# Refining a nanobody against a DUF3127 domain-containing protein

The target, a DUF3127 domain-containing protein: MEIKGRISWVGEIQETGKENRVSFEVTELEGTYPNSLVLDIYGNEKVENFFKFNMIEDEVSVEYNSRVFTTADGRKFNNLSSWKITK

The starting nanobody, numbered sequentially along its chain: QVQLQESGGGLVMTGGSLRLSCAVSGRISNNYAMAWFRQAPGKEREFVSGMFLALGSTYSADSVKDRFTISRDKTKNTVYLQMNSLKPEDTAVYYCAAINLSSGLRVGEVSAVSYWGQGTQVTVSS

The two are predicted to dock like this:
């Protein structure tokens, strides 16, 4: 799956016990109500590369996977993980 | 709240080595990168080398990546820059920098820096 837009927000690095994670938002550039997604990056090298090469307001194409996470009490969340960011 | 104080600059011959120190007072979380920048006379301040505190990994500008090494002593709250094989082109004021990664700015850009040190002069003579 792919979203094209601007990086509109960057979160804090979160430690997950195995590897670091960071979240960022991409907001589409056009439309009356632009679509937006919060996407996760997993892995120390990928997190490092994100901060080396990207910043807020960069126009990007982001390729991502979607997985459903289900909590112990049965709530469901979309987990969107980025695997490629291009300009 | 955070203060950075550089030391260890000076005059050195071409091919020589220096180690710069940056004493950090105050608290810096793992959501920071620590970096060194430099500014030569008549030039803009430029990125030299950096370290992601959460990751422990380092990154350097291409012009110095084989010669300069950033490191940290967490117990002394001090960041170092080991500079080897120095060239006259390395002559500059060197600045310690702390970068809050949640600013959303690209590491290596001057605008991403939240706290600057006062600078230490390095002069490399022929």
């Amino acid at each position: 799956m792919e979203i094209k837009g601007r990086i509109s927000w960057v979160g804090e690095i979160q430690e997950t016990g195995k590897e670091n994670r960071v979240s960022f938002e991409v907001t589409e550039l056009e439309g009356t109500y632009p679509n937006s997604l919060v996407l996760d990056i997993y892995g120390n090298e990928k997190v490092e590369n994100f901060f080396k090469f990207n910043m807020i307001e960069d126009e990007v194409s982001v390729e991502y996977n979607s997985r459903v996470f289900t909590t112990a009490d049965g709530r469901k969340f979309n987990n969107l993980s980025s695997w490629k960011i291009t300009k | 709240q955070v203060q950075l104080q550089e030391s260890g600059g000076g005059l050195v011959m071409t091919g020589g080595s220096l180690r710069l120190s940056c004493a950090v007072s105050g608290r810096i979380s793992n959501n920071y990168a620590m970096a060194w920048f430099r500014q030569a006379p008549g030039k803009e301040r430029e990125f030299v080398s950096g370290m992601f505190l959460a990751l422990g990994s380092t990154y350097s500008a291409d012009s110095v990546k084989d010669r300069f090494t950033i490191s940290r002593d967490k117990t002394k709250n001090t960041v170092y820059l080991q500079m080897n094989s120095l060239k006259p082109e390395d002559t500059a004021v060197y600045y310690c920098a702390a970068i809050n990664l949640s600013s959303g700015l690209r590491v290596g850009e001057v605008s991403a820096v939240s706290y600057w040190g006062q600078g230490t002069q390095v002069t490399v003579s022929s």

All structures and binding outcomes described here are computed predictions, and none has been measured.

## Step 1: Positions 54, 101 and 102

What happens with tyrosine in place of the binder's Ala54 and phenylalanine in place of both Leu101 and Ser102? Ala54, in CDR2, grazes target Ile13, Glu15 and Asn20. In CDR3, Leu101 rests on target Phe51, while Ser102 skims target Val10, Gly11 and Glu12.

The trio scores far below the starting design, which remains the reference for comparison. No reliable binding pose emerges. The added rings may crowd the interface, but no single mutation can be blamed.

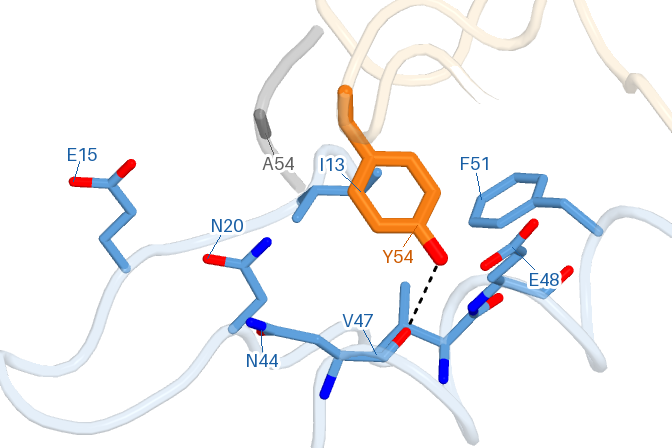
Tyrosine (orange) in place of Ala54 (gray), with target Ile13, Glu15, Asn20, Asn44, Val47, Glu48 and Phe51 in blue. In every panel, a dashed line is a polar contact in that particular model; the description keeps to bonds found in a majority of the models.

## Step 2: Position 109

Glu109, in CDR3, only brushes target Met55. Does reversing its charge, with lysine in place of Glu109, matter?

Predicted affinity is about unchanged, and the reference stays. The lysine finds no lasting partner on the target, suggesting that this position lies at the fringe of the interface.

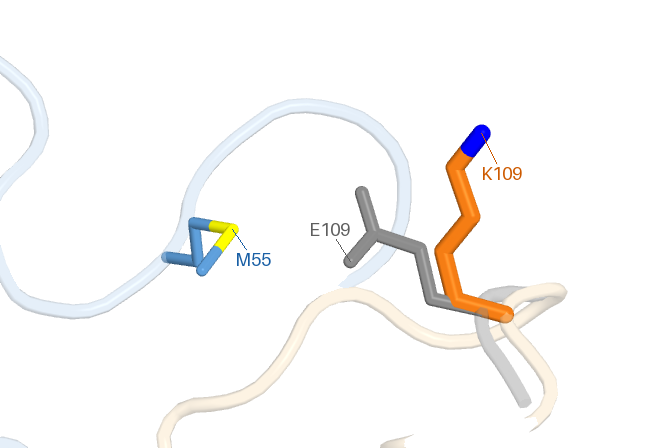
Lysine in place of Glu109, with target Met55.

## Step 3: Position 105

What does glycine in place of Leu105 do, given that this CDR3 leucine lightly touches target Asn54 and Met55?

It is expected to help, and the variant becomes the reference. Gly105 only grazes the target, but its neighbors adjust. Binder Ser102 gains a hydrogen bond to the backbone of target Gly11, while binder Arg106 trades its bond to the target's Phe53 backbone for packing against target Asn54. Glycine's flexibility may let the loop settle more comfortably.

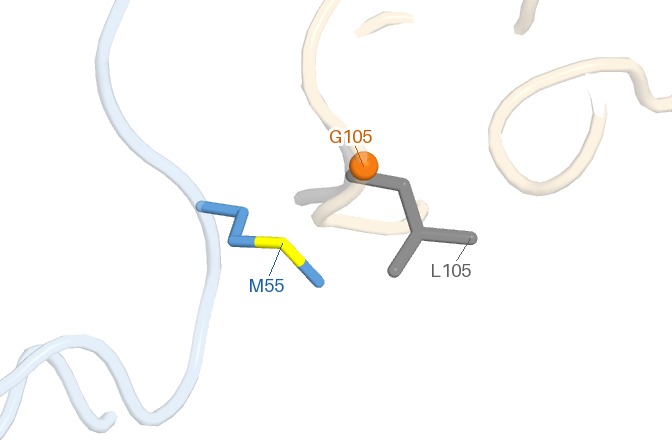
Glycine in place of Leu105, with target Met55.

## Step 4: Position 101

Binder Leu101 now lies against target Ile13 and Phe51. How does glutamine in place of Leu101, similar in size but polar, fare?

It underperforms badly in silico and is dropped. The complex has no dependable pose, plausibly because an amide is costly to bury against these hydrophobic side chains.

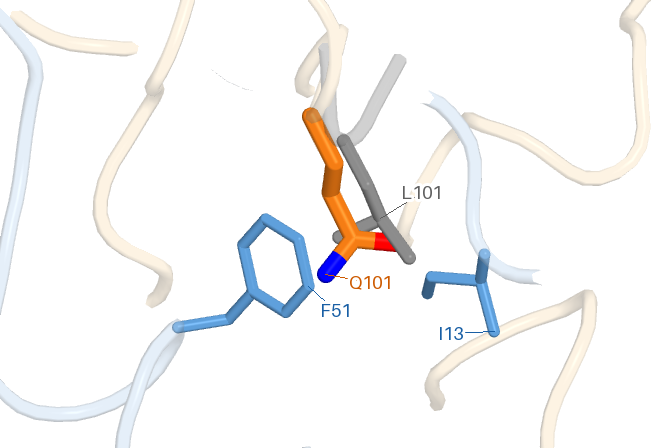
Glutamine in place of Leu101, with target Ile13 and Phe51.

## Step 5: Position 30

In the reference, Asn30 of CDR1 makes only faint contact with target Glu15. What follows from isoleucine in place of Asn30?

The mutation is expected to reduce affinity sharply, so asparagine stays. Ile30 presses against Glu15, and binder Arg106 loses its packing with target Asn54. A greasy side chain may screen the glutamate from water without offering a hydrogen bond in return.

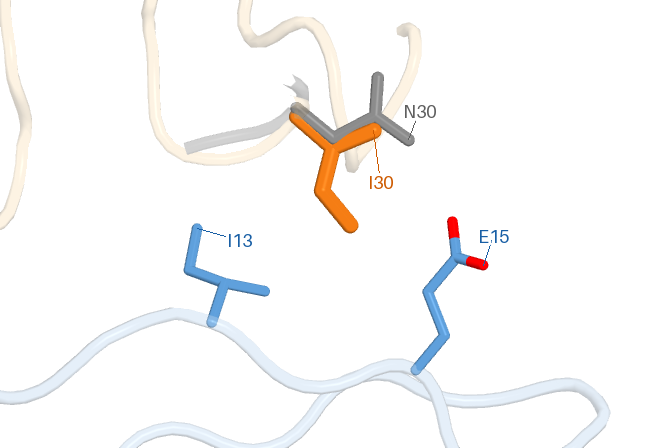
Isoleucine in place of Asn30, with target Ile13 and Glu15.

## Step 6: Position 107

Val107, in CDR3, nestles against Phe51 and Lys52 in a target helix and shares a backbone hydrogen bond with Phe51. What is the effect of glutamine in place of Val107?

This variant scores far below the reference and is set aside. No convincing pose is found. Valine's compact, nonpolar shape probably lets the two backbones approach closely enough to bond.

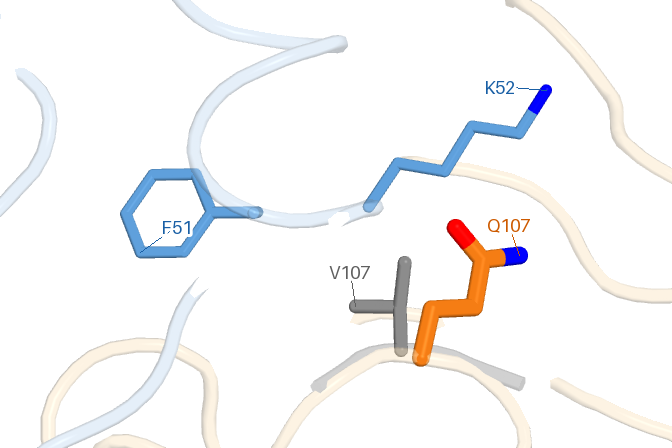
Glutamine in place of Val107, with target Phe51 and Lys52.

## Step 7: Position 101

What about glycine in place of Leu101, which makes CDR3 more flexible and removes the side chain touching target Ile13 and Phe51?

It is expected to hurt greatly, and leucine is retained. Again the nanobody cannot be placed with confidence. Together with the glutamine result, this suggests that the target patch needs hydrophobic cover.

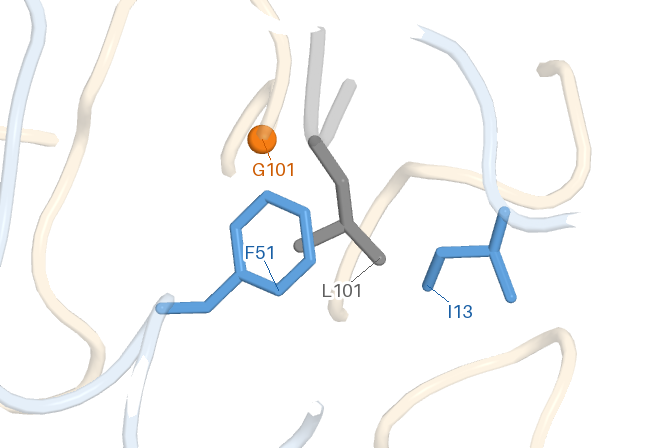
Glycine in place of Leu101, with target Ile13 and Phe51.

## Step 8: Position 104

The backbone of Gly104, in CDR3, hydrogen-bonds to that of Ile56 in a target loop. Does valine in place of Gly104 suit this hydrophobic neighbor?

The variant underperforms the reference in silico and is not kept. Val104 merely skims target Met55 and Ile56, the backbone bond disappears, and binder Val107 slips off target Lys52. The bond may require a closeness or loop shape that glycine allows.

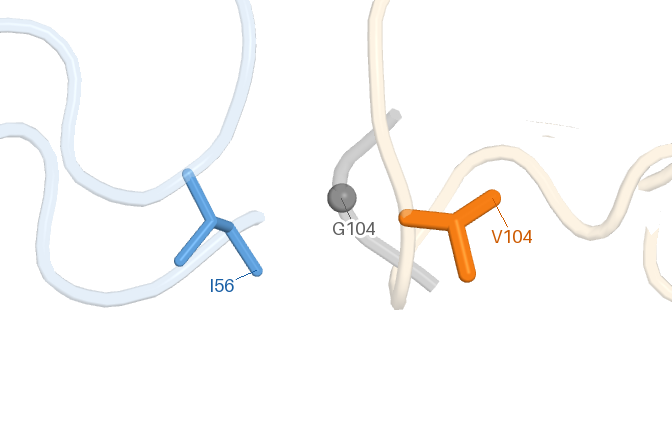
Valine in place of Gly104, with target Ile56.

## Step 9: Positions 55, 100 and 102

How does the binder respond to isoleucine in place of Leu55, tyrosine in place of Asn100 and alanine in place of Ser102? Leu55, in CDR2, leans on target Asn20, Asn44 and Glu48. In CDR3, Asn100 has no stable target contact, and Ser102 bonds to the backbone of target Gly11.

The combination is expected to enhance affinity and becomes the reference. Tyr100 hydrogen-bonds to target Glu12, and both it and Ala102 pack against that residue. Ile55 keeps the Asn44 and Glu48 contacts. Binder Arg106 regains its bond to target Phe53, though the Gly11 bond goes and binder Val107 leaves target Lys52. A closer hold on Glu12 may explain the gain, but the mutations are not tested separately.

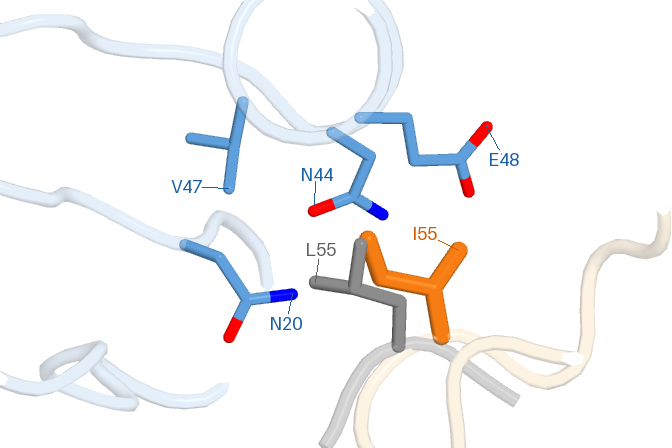
Isoleucine in place of Leu55, with target Asn20, Asn44, Val47 and Glu48.

## Step 10: Position 33

Ala33, in CDR1, has no consistent contact with the target. Does phenylalanine in place of Ala33 change anything?

It scores above the reference and is carried forward. Phe33 does not engage the target either, but binder Val107 recovers its packing against target Lys52. The ring might brace the binding loops from within, although the contacts do not establish this.

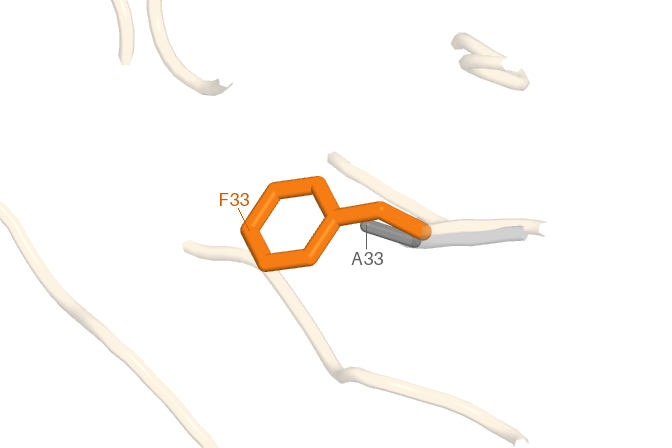
Phenylalanine in place of Ala33, with no target residue near enough to show.

## Step 11: Position 102

Binder Ala102 sits against target Glu12. What comes of a longer side chain, methionine in place of Ala102?

This mutation is expected to hurt, so alanine remains. Met102 covers target Gly11 and Glu12, and some packing appears elsewhere, but binder Tyr100 loses both its hydrogen bond and its packing with Glu12. Methionine seems to displace a more valuable interaction than it supplies.

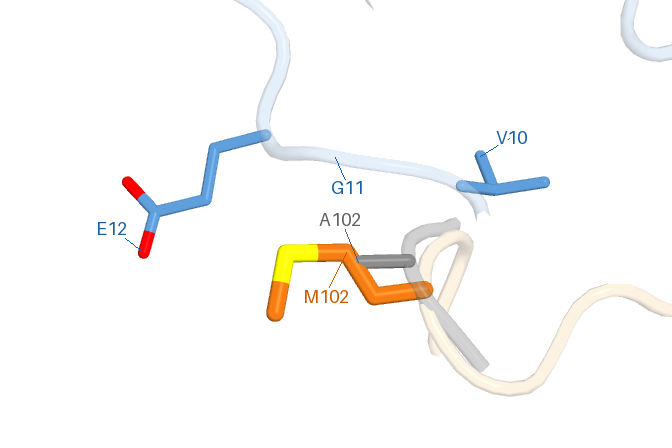
Methionine in place of Ala102, with target Val10, Gly11 and Glu12.

## Step 12: Positions 30, 31 and 100

What results from lysine in place of Asn30, proline in place of Asn31 and arginine in place of Tyr100? In CDR1, Asn30 grazes target Glu15, while Asn31 touches target Glu12 and hydrogen-bonds to the target's Ile13 backbone. Tyr100 bonds to and lies against Glu12.

The set scores below the reference and is discarded. Lys30 and Arg100 form salt bridges with Glu15 and Glu12 respectively, but Pro31 hardly reaches Glu12 and loses the Ile13 bond. Salt bridges, often weak when exposed to water, may not repay the loss of that bond and the tyrosine's packing.

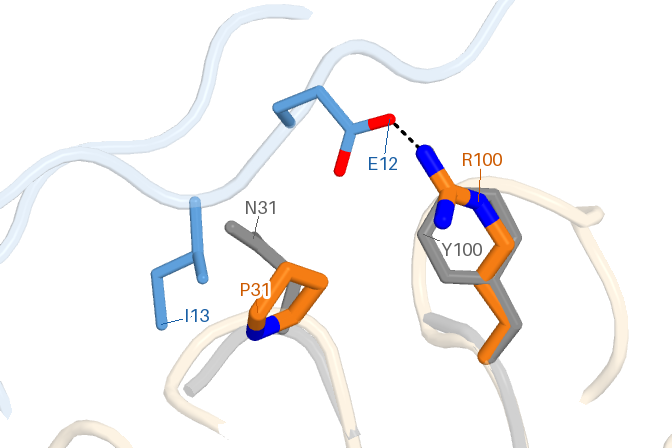
Proline in place of Asn31 and arginine in place of Tyr100, with target Glu12 and Ile13.

## Step 13: Positions 55, 100 and 103

Binder Ile55 contacts target Asn44, Val47 and Glu48, Tyr100 holds target Glu12, and Ser103 of CDR3 brushes target Ile56. What happens with phenylalanine in place of Ile55, aspartate in place of Tyr100 and arginine in place of Ser103?

Together they are expected to reduce affinity greatly, and none is kept. Phe55 reaches target Ile13 and Asn20, while Arg103 only brushes Ile56. Asp100 and binder Ala102 let go of Glu12, possibly because the two acids repel. Binder Gly105 gains a backbone bond with target Asn54, but CDR3 loses its hydrogen bonds to target Ile56 and Phe53.

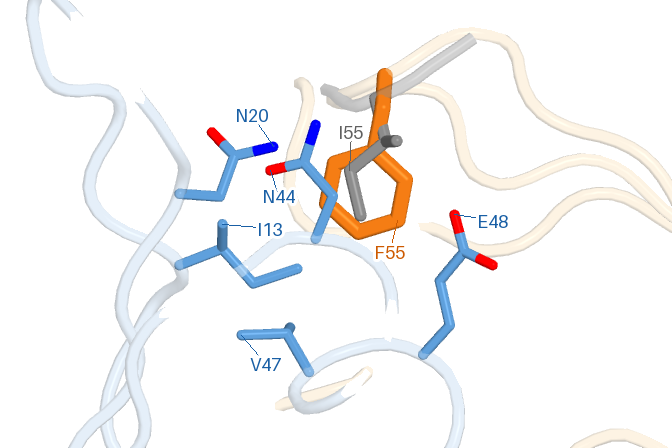
Phenylalanine in place of Ile55, with target Ile13, Asn20, Asn44, Val47 and Glu48.

## Step 14: Position 99

Ile99, in CDR3, makes no persistent target contact. How does the slightly smaller valine in place of Ile99 compare?

The two score about level, and the reference stands. Valine also stays clear of the target, and the missing methylene group apparently matters little to the loop.

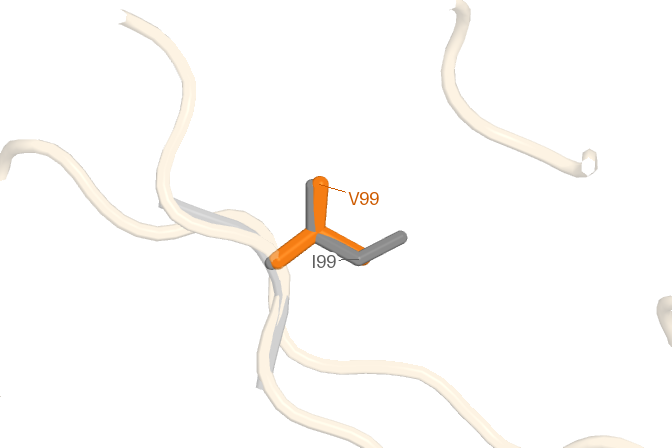
Valine in place of Ile99, with no target residue near enough to show.

## Step 15: Position 52

Binder Phe52, in CDR2, lies across Glu48, Phe51 and Lys52 on the target's helical surface. What does leucine in place of Phe52 do?

It underperforms by a wide margin in silico, so phenylalanine stays. Leu52 retains only the Glu48 contact. Hydrophobicity alone appears insufficient, as the broad ring is probably needed to span this surface.

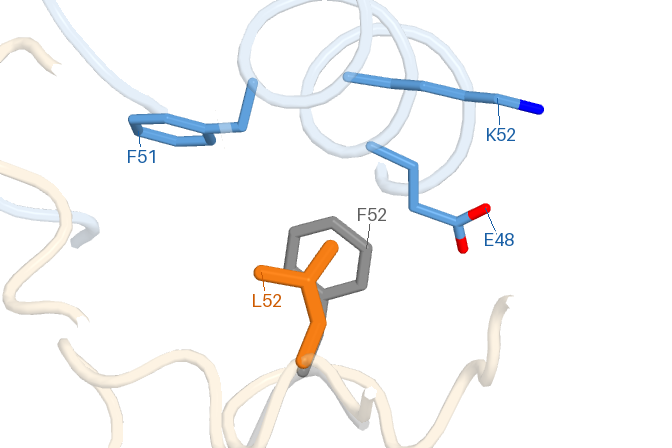
Leucine in place of Phe52, with target Glu48, Phe51 and Lys52.

## Step 16: Position 55

Binder Ile55 rests on target Asn44, Val47 and Glu48. How does proline in place of Ile55, with its constrained backbone, fare?

It is expected to make little difference, and isoleucine is retained. Pro55 packs only against Asn44. Binder Ala54 exchanges its contact with target Ile13 for a hydrogen bond from its backbone to target Asn20, and CDR1 settles against target Ile13 and Glu15. These gains may offset the losses.

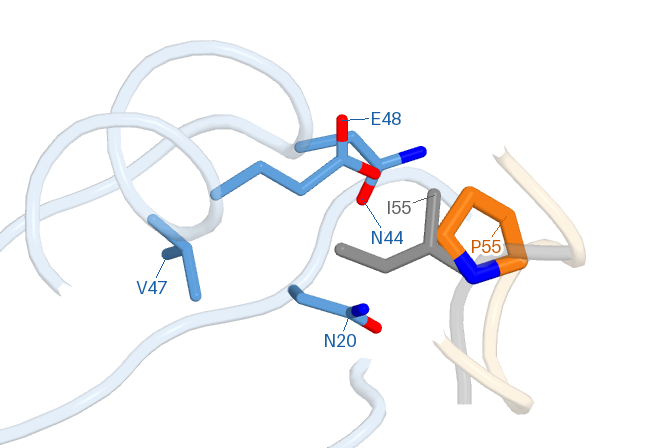
Proline in place of Ile55, with target Asn20, Asn44, Val47 and Glu48.

## Step 17: Position 104

What does a small polar residue, serine in place of Gly104, do where the binder's backbone bonds to target Ile56?

The variant scores below the reference and is dropped. Ser104 only grazes target Met55, and the Ile56 bond is lost, though binder Arg106 adds packing with target Asn54. Since valine also breaks this bond, even a small side chain may be too much here.

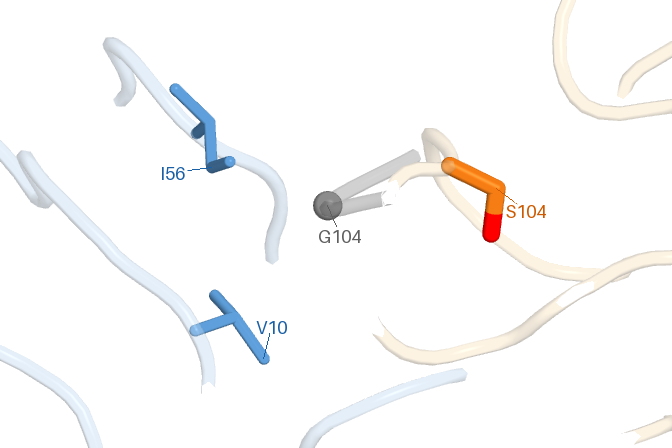
Serine in place of Gly104, with target Val10 and Ile56.

## Step 18: Positions 55, 100 and 112

What about phenylalanine in place of Ile55 and aspartate in place of Tyr100, now with glycine in place of Ala112? Ile55 meets target Asn44, Val47 and Glu48, Tyr100 engages target Glu12, and Ala112 of CDR3 has no regular target partner.

This set is expected to hurt severely, leaving the reference unchanged. Phe55 broadens its contacts, yet Asp100 and binder Ala102 again lose Glu12. The mutations shared with step 13 are the likely cause. Charge repulsion is plausible, but a poor fit of the ring cannot be excluded.

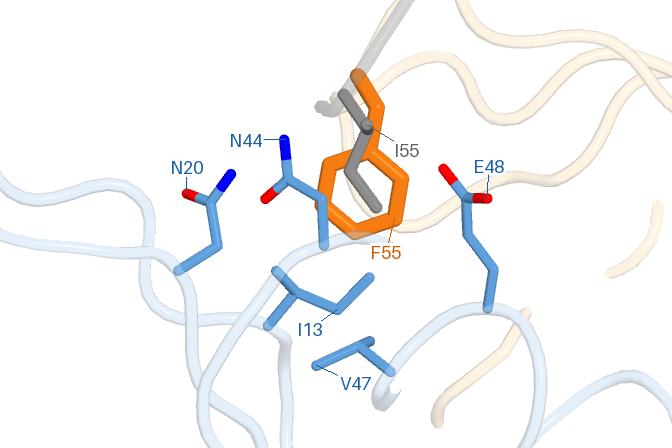
Phenylalanine in place of Ile55, with target Ile13, Asn20, Asn44, Val47 and Glu48.

## Step 19: Position 101

Binder Leu101 covers target Ile13 and Phe51. What is the effect of shortening it, with valine in place of Leu101?

The variant performs on a par with the reference in silico and is not adopted. Val101 keeps both contacts, while binder Arg106 swaps its bond to target Phe53 for packing with target Asn54. Either branched aliphatic residue seems to satisfy this patch.

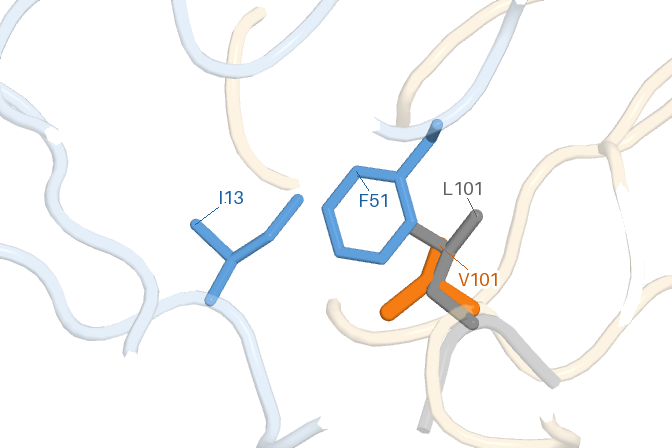
Valine in place of Leu101, with target Ile13 and Phe51.

## What this target wants from a binder

The best design is the reference set in step 10: QVQLQESGGGLVMTGGSLRLSCAVSGRISNNYFMAWFRQAPGKEREFVSGMFLAIGSTYSADSVKDRFTISRDKTKNTVYLQMNSLKPEDTAVYYCAAIYLASGGRVGEVSAVSYWGQGTQVTVSS

It carries phenylalanine in place of Ala33, isoleucine in place of Leu55, tyrosine in place of Asn100, alanine in place of Ser102 and glycine in place of Leu105. It scores far above the starting nanobody, and its interface is predicted with confidence.

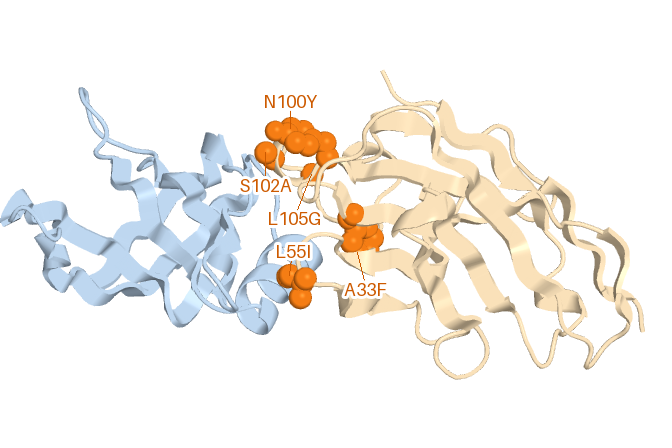
The final complex, with the target in pale blue, the binder in pale orange and the side chains that differ from the start as orange spheres.

The predictions favor hydrophobic packing around target Phe51, supplied by an aromatic ring at binder position 52, leucine or valine at 101, and valine at 107. They also favor glycine at 104 for the backbone bond to target Ile56. Glycine at 105 and phenylalanine at 33 appear to help indirectly.

Polar contacts surround this core. Binder Asn31 bonds to the target's Ile13 backbone, while tyrosine at 100 and a small alanine at 102 engage target Glu12. Binder Ser57, Tyr59 and Arg106 contribute a hydrogen bond to target Glu48, packing with target Lys52 and a salt bridge to target Asp58 respectively, though no step tests them.

The predictions disfavor glutamine at binder positions 101 or 107, glycine at 101, leucine at 52, isoleucine at 30, methionine at 102 and a side chain at 104. Aspartate at 100 and several bulky rings added at once also look best avoided, although that evidence comes only from combined mutations.